# Variants of a nanobody designed against a DUF7079 domain-containing protein

The target was a DUF7079 domain-containing protein from Pseudomonadota.

Target sequence: MGNILTDIDLCEALSDIFVDNEVDYEYIASVAKHFPLEHVEMVFFEWVAPVCYTNGFTPVPPVWTFFDREQLWEDIQIVREKKIMGNKIEKIKMDIRQCFLRRYLAKDWQYLKKRLVD

Starting nanobody, numbered sequentially along the chain: EVQLLESGGGLVQPGGSLRLSCAASGFTFRYYEMSWVRQAPGKGPEWVSAIASQGIYTDYADSVKGRFTISRDNSKNTLYLQMNSLRAEDTAVYYCAKGYKPDQGGDYYRGQGTLVTVSS

Folding the sequences together gives this model.
């Protein structure tokens, strides 16, 4: 069972962008390169960012230095399930937040993307 | 290895009730949406209901809405289906399945099923 990487591994790596430390984009890219670019982008903006990004107030201090792998994945499942099973109001709120996240994290994504495409 | 073991089926009169259980093992149960799927004799599988990984959301086929209630206990790795106001057309083998609507390929897995017969 060699080093097959999973979505959990990808989510964990991408969450490093949101910790209160200097971001090691080379490490993150070393994990993300194993996935299609379109999948990495979706996971970053639609799964990881909604869980890990706060509106500029304290990032959840449980997320000061790292995100717990299992708790991160559980929280991501809640976000995914809300998109699939949520009511219309919840889905609209998610779409609005997604617009903000894509704007506010555009530079972070471009730093990572440059390493994935080249 | 994923294992799903359904139980609780039986013979019941129209209007009656049954409670199905599904014991899950071989995977981290609390990570996944779960579903009930049924297959009547001579017919293809029909998705019945689904529940989110932490139980926050539920969804039901129109044919069972208001009569069936899906639930789960993540501490016991168990999925449930409470079936009320049963009708003859509910007669089927009921399967527990991993995923939201696992009627396609991919990471779909289901157990051996439990037979529910609704008959006068």
């Amino acid at each position: 069972m060699g080093n097959i990487l999973t979505d959990i591994d990808l989510c964990e790596a991408l969450s490093d962008i949101f910790v209160d430390n200097e971001v090691d984009y080379e490490y993150i890219a070393s994990v993300a390169k194993h996935f299609p670019l379109e999948h990495v982008e979706m996971v970053f903006f639609e799964w990881v960012a909604p869980v890990c990004y706060t509106n500029g107030f304290t990032p959840v201090p449980p997320v000061w230095t790292f995100f717990d792998r299992e708790q991160l994945w559980e929280d991501i499942q809640i976000v995914r399930e809300k998109k699939i099973m949520g009511n219309k109001i919840e889905k609209i709120k998610m779409d609005i937040r997604q617009c903000f996240l894509r704007r506010y994290l555009a530079k972070d994504w471009q730093y990572l993307k440059k390493r994935l495409v080249d | 290895e994923v294992q799903l073991l359904e139980s609780g089926g039986g013979l019941v009169q129209p209007g009656g009730s049954l409670r199905l259980s599904c014991a899950a093992s071989g995977f981290t149960f609390r990570y996944y949406e779960m579903s009930w799927v049924r297959q009547a004799p001579g017919k293809g599988p029909e998705w019945v209901s689904a529940i989110a990984s932490q139980g926050i959301y539920t969804d039901y086929a129109d044919s069972v809405k208001g009569r069936f209630t899906i639930s789960r206990d993540n501490s016991k790795n168990t999925l449930y289906l409470q079936m009320n106001s049963l009708r003859a057309e509910d007669t089927a083998v009921y399967y527990c399945a991993k995923g939201y609507k696992p009627d396609q390929g991919g990471d779909y897995y289901r157990g051996q099923g439990t037979l529910v017969t609704v008959s006068s």

All structures and binding outcomes described here were computed rather than measured.

(1) The first mutant carried Y57L, in CDR2. In the starting nanobody, the initial parent, Tyr57 lay against target Glu81, Lys82, Met85, Gly86 and Glu90 and hydrogen-bonded to Glu90. The swap was predicted to hurt binding severely, and the parent was kept. No reliable binding pose emerged, possibly because leucine could not cover this patch as a flat aromatic ring did.

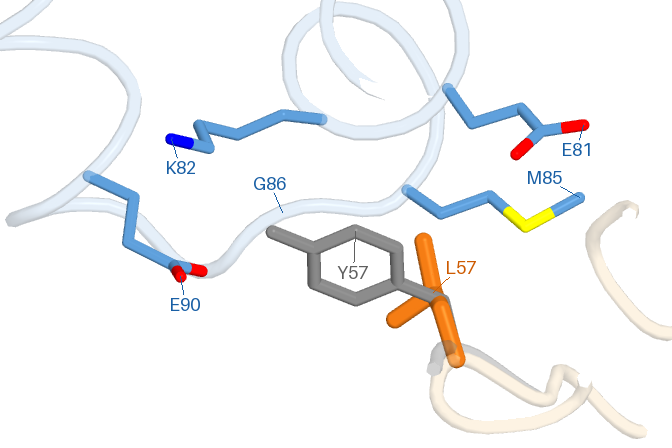
Y57L overlaid on the parent's pose, with the old side chain gray, the new one orange, and target residues, including Glu81, Lys82, Met85 and Glu90, blue. These views use one predicted model apiece and draw its polar contacts as dashes; the description keeps to bonds found in a majority of the models.

(2) The binder was changed by A52G, at a CDR2 alanine that rested on target Glu81. Predicted binding was enhanced, and this mutant became the parent. Gly52 only grazed target Glu81 and Met85, while binder Tyr57 lost its hydrogen bond and packing with target Glu90. These contacts did not explain the gain, although removing the methyl group may have let the loop settle more easily against the target helix.

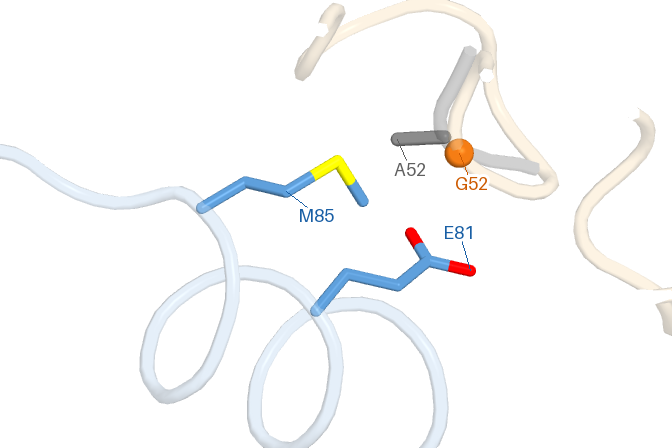
A52G beside target Glu81 and Met85.

(3) S53I/I56M altered two CDR2 residues. Ser53 had hydrogen-bonded to target Glu81 through both backbone and side chain, and Ile56 had contacted target Ile78. According to the prediction, the pair made the binder much worse at holding the target, and it was dropped. The mutant could not be placed with confidence. Loss of the serine hydroxyl was a plausible cause, but the two swaps were not separated.

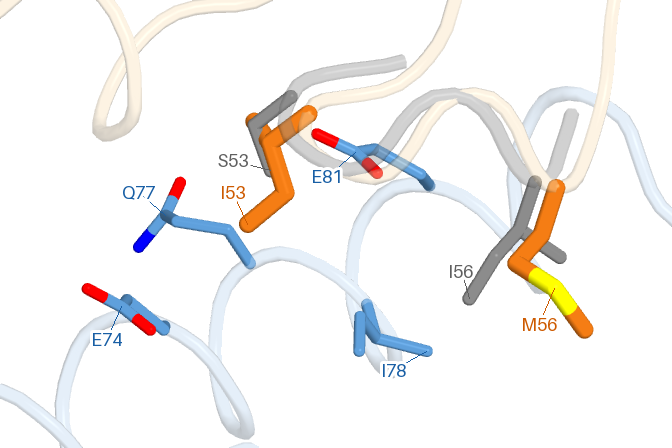
S53I/I56M overlaid on the parent's pose, near target Glu74, Gln77, Ile78 and Glu81.

(4) E33I/Y57N paired a CDR1 swap with one in CDR2. Glu33 had pressed against target Glu81, bringing two negative charges together, and Tyr57 had covered target Glu81, Lys82, Met85 and Gly86. The pair was classed as affinity-enhancing in the prediction, and both swaps were carried forward. Ile33 packed against target Glu81 and Met85, while Asn57 hydrogen-bonded to the backbone of target Ile78 and touched Glu81, Lys82 and Met85. Binder Gln54 gained contact with target Glu74, and binder Tyr31 left target Trp73 and Glu74. Relief of charge repulsion may have helped, although this mutant alone could not assign the credit.

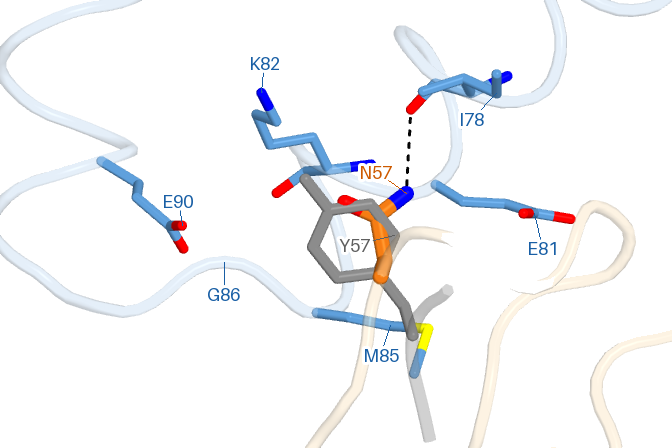
Y57N with target Ile78, Glu81, Lys82 and Met85.

(5) R30N/S53D replaced Arg30 of CDR1, which in this parent formed salt bridges with target Glu70 and Glu74, and Ser53, the hydrogen-bond partner of target Glu81. The change greatly hurt modelled binding and was not kept. No dependable complex was obtained. Removing a positive charge and adding a negative one both seemed ill suited to this acidic surface, and either could have been responsible.

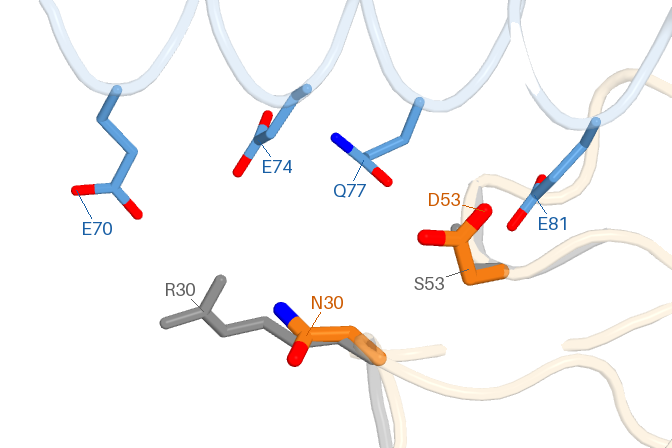
R30N/S53D superimposed on the parent's pose, with target Glu70, Glu74, Gln77 and Glu81.

(6) The parent was next changed by I33S/I56Y. Its Ile33 had contacted target Glu81 and Met85, and its Ile56 had sat on target Ile78. A large impairment of predicted binding followed, so the parent stood. The mutant's position on the target was uncertain. Serine may have offered too little nonpolar surface at position 33, or tyrosine too much bulk at position 56.

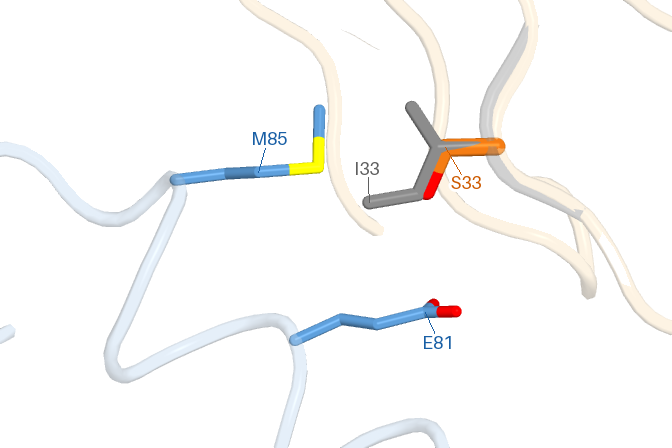
I33S overlaid on the parent's pose, beside target Glu81 and Met85.

(7) N57Y returned tyrosine to the site where Asn57 had bonded to the backbone of target Ile78 and touched Glu81, Lys82 and Met85. By the prediction, it made the binder far better at holding the target, and the mutant became the parent. Tyr57 spread over target Glu81, Lys82, Met85 and Gly86. Binder Tyr31 regained target Trp73 and Glu74, while binder Gln54 released Glu74. The ring's broad packing was apparently worth more than the asparagine's hydrogen bond. Because this design differed from mutant 2 only by E33I, it also identified that swap as the favorable half of mutant 4.

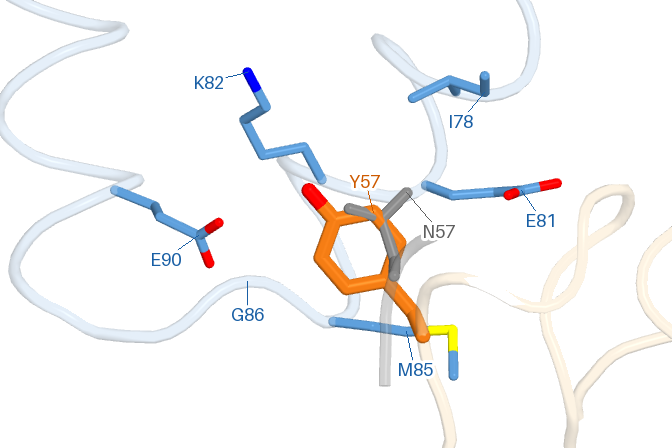
N57Y with target Ile78, Glu81, Lys82, Met85 and Gly86.

(8) G52Y/I56L replaced Gly52, which lightly brushed target Glu81 and Met85, and Ile56, which lay on target Ile78. The computed effect was strongly affinity-reducing, and neither swap was retained. No trustworthy pose was found. A tyrosine may not have fitted where even alanine had been less favorable than glycine, though this mutant left the role of I56L open.

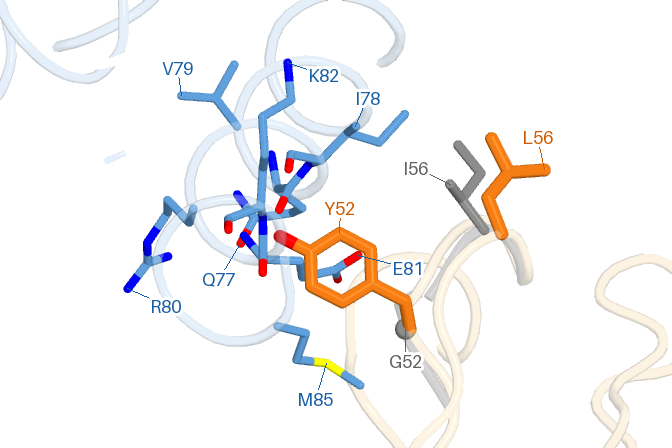
G52Y/I56L superimposed on the parent's pose, with target Gln77 through Lys82 and Met85.

(9) I56L was then made alone, at the isoleucine facing target Ile78. The swap was essentially neutral for predicted binding, and the parent kept Ile56. Leu56 made the same contact with Ile78, suggesting that either aliphatic isomer suited this nonpolar spot. By inference, G52Y accounted for the loss in mutant 8.

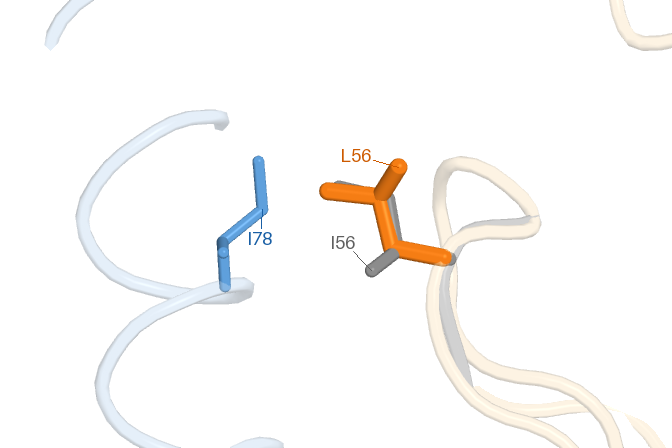
I56L beside target Ile78.

(10) The binder was changed by R30F/Y57E, removing the salt bridge from Arg30 to target Glu74 and the ring that covered target Glu81, Lys82, Met85 and Gly86. Modelled binding was heavily impaired, and the mutant was set aside. Phe30 made no consistent contact with the target. Glu57 still touched target Glu81, Lys82 and Met85 but lay near the like charge of Glu90, and binder Tyr31 lost its packing on target Trp73 and Glu74. Poorer charge matching at both sites probably contributed, in unknown proportions.

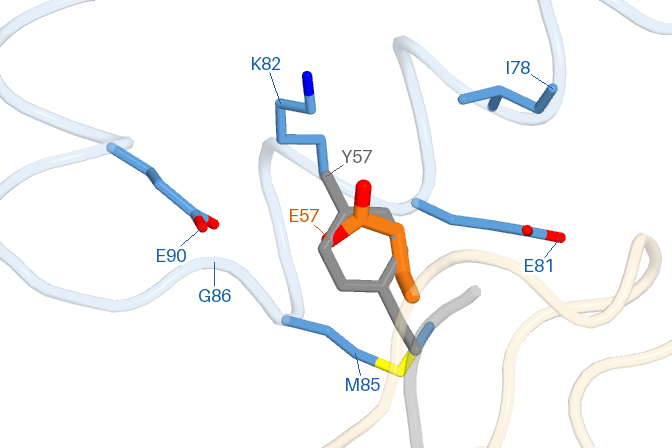
Y57E with target Glu81, Lys82, Met85 and Glu90.

(11) Y31H/Q54G altered Tyr31 of CDR1, which lay against target Trp73 and Glu74, and Gln54 of CDR2, which leaned on target Ile78. According to the prediction, the binder became much worse at holding the target, and the parent was retained. His31 stayed on target Trp73 and hydrogen-bonded to Glu70 but no longer packed against Glu74. Gly54 gave up Ile78 and only skimmed target Glu81. The new hydrogen bond apparently did not make up for the packing lost at one or both positions.

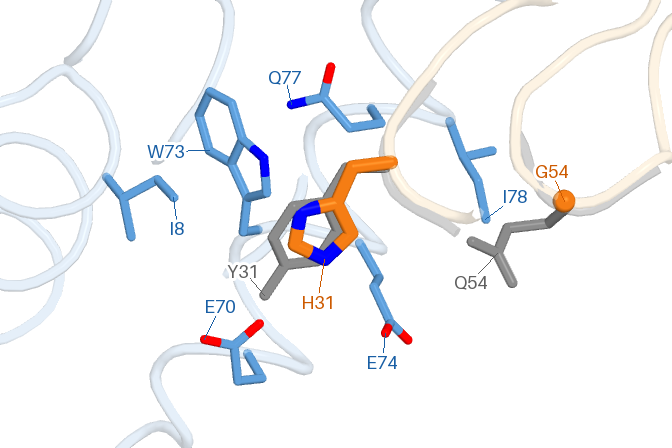
Y31H/Q54G with target Glu70, Trp73, Glu74 and Ile78.

(12) Y57W enlarged the binder ring that rested on target Glu81, Lys82, Met85 and Gly86. The swap was predicted to be sharply affinity-reducing and was not adopted. The mutant had no well-defined placement on the target. Aromatic character alone therefore seemed insufficient, and the indole may have been too large or differently shaped for this site at the end of the helix.

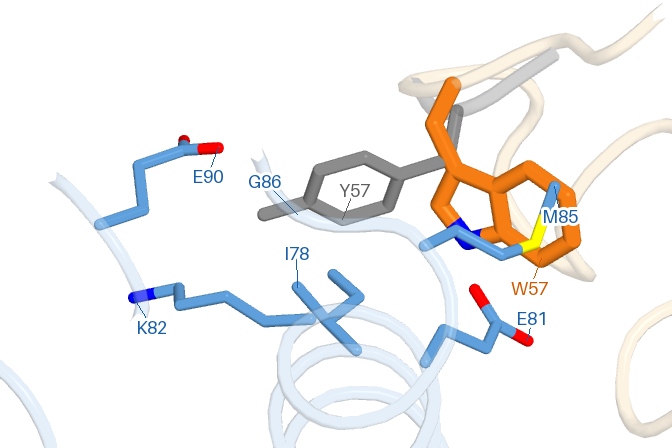
Y57W overlaid on the parent's pose, near target Glu81, Lys82, Met85 and Gly86.

(13) D59R reversed the charge of a CDR2 aspartate that scarcely reached target Met85. The change neither helped nor hurt computed binding appreciably, and the parent was unchanged. Arg59 packed against Met85, but the added contact brought no evident benefit, perhaps because it lay at the rim of the interface.

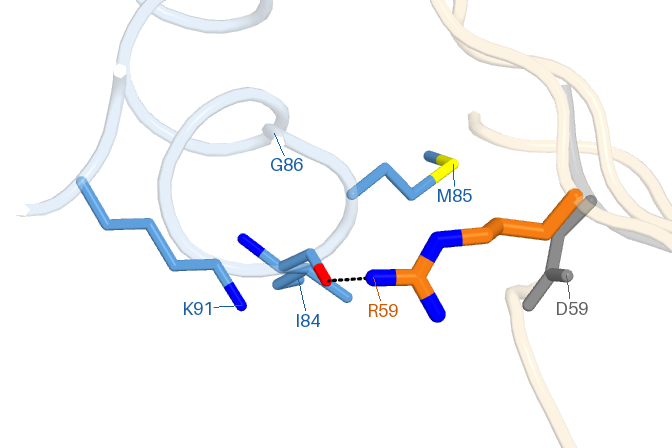
D59R with target Ile84, Met85, Gly86 and Lys91.

(14) The neighboring CDR2 position was changed by T58I, where Thr58 also had only marginal contact with target Met85. No net effect on predicted binding followed, and the swap was not carried forward. Ile58 was just as weakly engaged with Met85, so its extra nonpolar surface probably went unused.

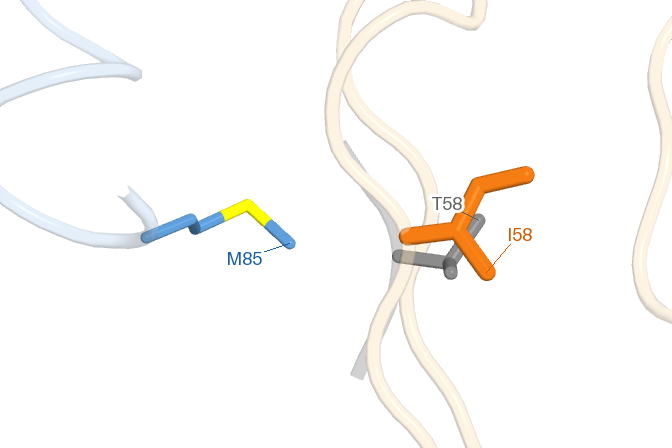
T58I beside target Met85.

(15) Y57F/Y100F removed the hydroxyl groups from Tyr57, over target Glu81, Lys82, Met85 and Gly86, and from Tyr100 of CDR3, against target Ile84 and Met85. In the prediction, the binder was about as good at holding the target as before, and the parent kept its tyrosines. Each phenylalanine reproduced the contacts of the residue it replaced. Unless opposing effects cancelled, the rings did the work at both sites and the hydroxyls were dispensable.

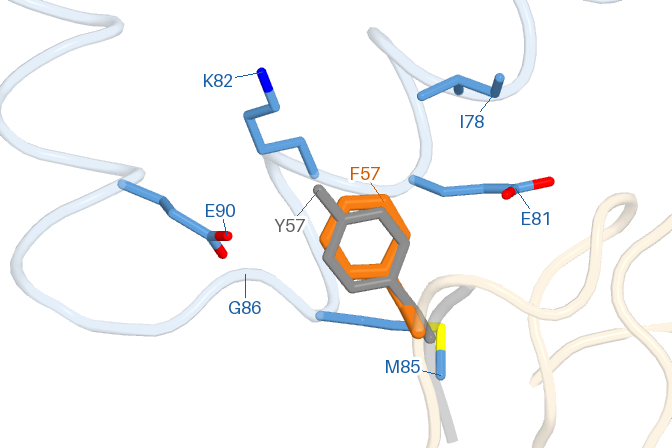
Y57F with target Glu81, Lys82, Met85 and Gly86.

(16) Q54L put a nonpolar side chain in place of the glutamine touching target Ile78. The modelled effect was strongly affinity-reducing, and Gln54 was kept. Leu54 still contacted Ile78. Binder Tyr31 lost its packing on target Glu74 but gained a backbone hydrogen bond to Gln77, and binder Tyr57 gained a hydrogen bond to target Glu90. These shifts did not readily explain so large a loss. An unbranched side chain with a polar tip may simply have suited the acidic surroundings of Ile78 better.

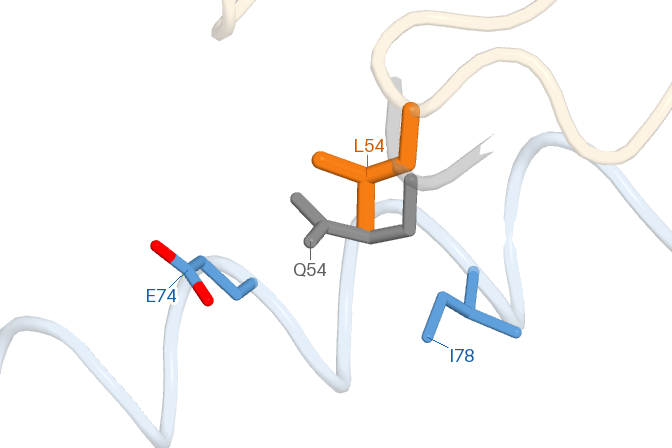
Q54L with target Glu74 and Ile78.

(17) S53H replaced only the serine whose backbone and hydroxyl both bonded to target Glu81. The swap was predicted to hurt binding badly and was discarded. No credible pose remained, as with the double mutants carrying isoleucine or aspartate here. Together, these results suggested that the position needed a small hydrogen-bond donor able to sit close to the carboxylate.

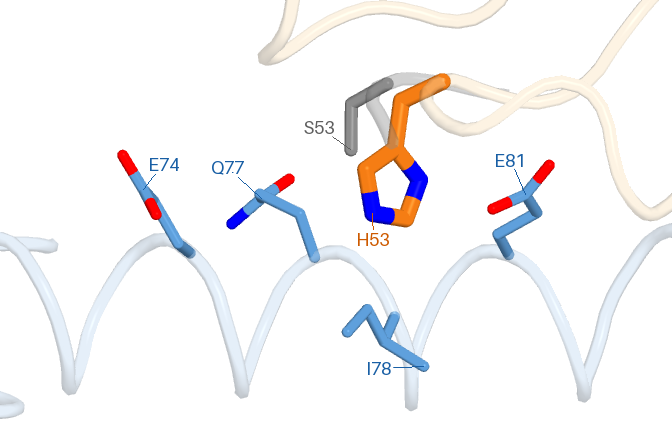
S53H with target Glu74, Gln77, Ile78 and Glu81.

(18) CDR1 was changed by R30P/Y31Q, where Arg30 had formed a salt bridge with target Glu74 and Tyr31 had covered target Trp73 and Glu74. The predicted result was a major impairment of binding, and the parent remained. The mutant could not be reliably positioned. Loss of the charge, loss of the ring or proline's constraint on the loop could each have contributed.

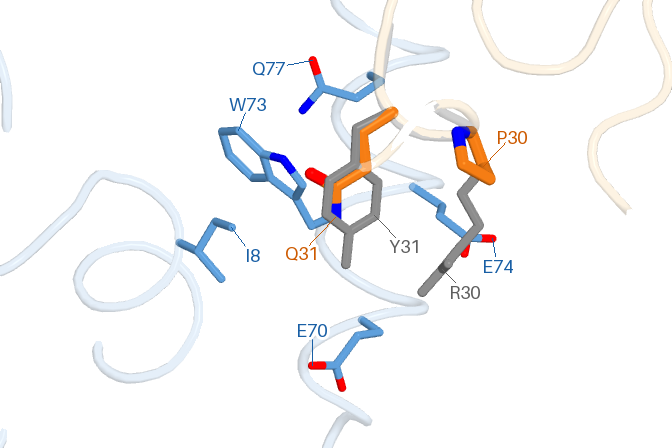
R30P/Y31Q superimposed on the parent's pose, near target Glu70, Trp73, Glu74 and Gln77.

The best design overall was mutant 7, which differed from the starting nanobody by E33I/A52G. It was predicted to bind far better than the start, and its interface was modelled with confidence.

Final sequence: EVQLLESGGGLVQPGGSLRLSCAASGFTFRYYIMSWVRQAPGKGPEWVSAIGSQGIYTDYADSVKGRFTISRDNSKNTLYLQMNSLRAEDTAVYYCAKGYKPDQGGDYYRGQGTLVTVSS

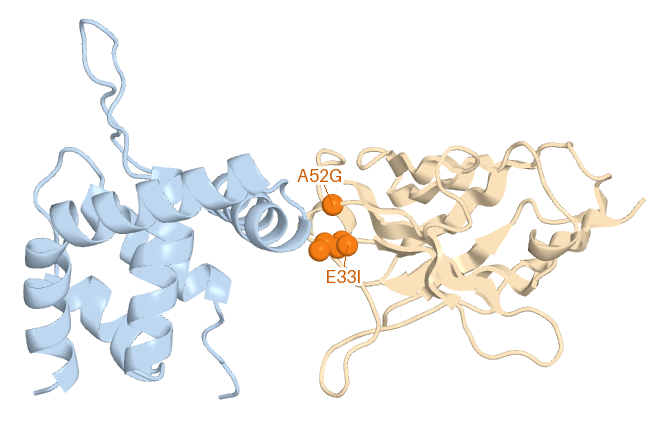
The whole final complex, with the target pale blue, the binder pale orange and the changes from the start, E33I/A52G, as orange spheres.

The predictions favored a binder matched to a helical target surface on which acidic Glu74 and Glu81 lay among nonpolar Trp73, Ile78, Ile84 and Met85. Target Glu81 was central. Around it, the preferred binder residues were a serine at position 53 for hydrogen bonding, a glycine at 52, presumably to leave room, and a nonpolar isoleucine in place of an acid at 33. Toward the end of the helix, binder position 57 did best with a single aromatic ring, and another ring at 100 covered target Ile84 and Met85. Tyrosines and phenylalanines served about equally at this pair of sites.

Over target Ile78, the favored binder residues were glutamine at 54 and isoleucine or leucine at 56. Binder Arg30 supplied a positive charge for target Glu74, and Tyr31 a ring for target Trp73 and Glu74, although neither was varied alone. Binder positions 58 and 59 each tolerated the one swap tried. The predictions argued against acidic side chains near the target's glutamates, added bulk at 52 or 53, leucine at 54, and either a nonaromatic residue or tryptophan at 57.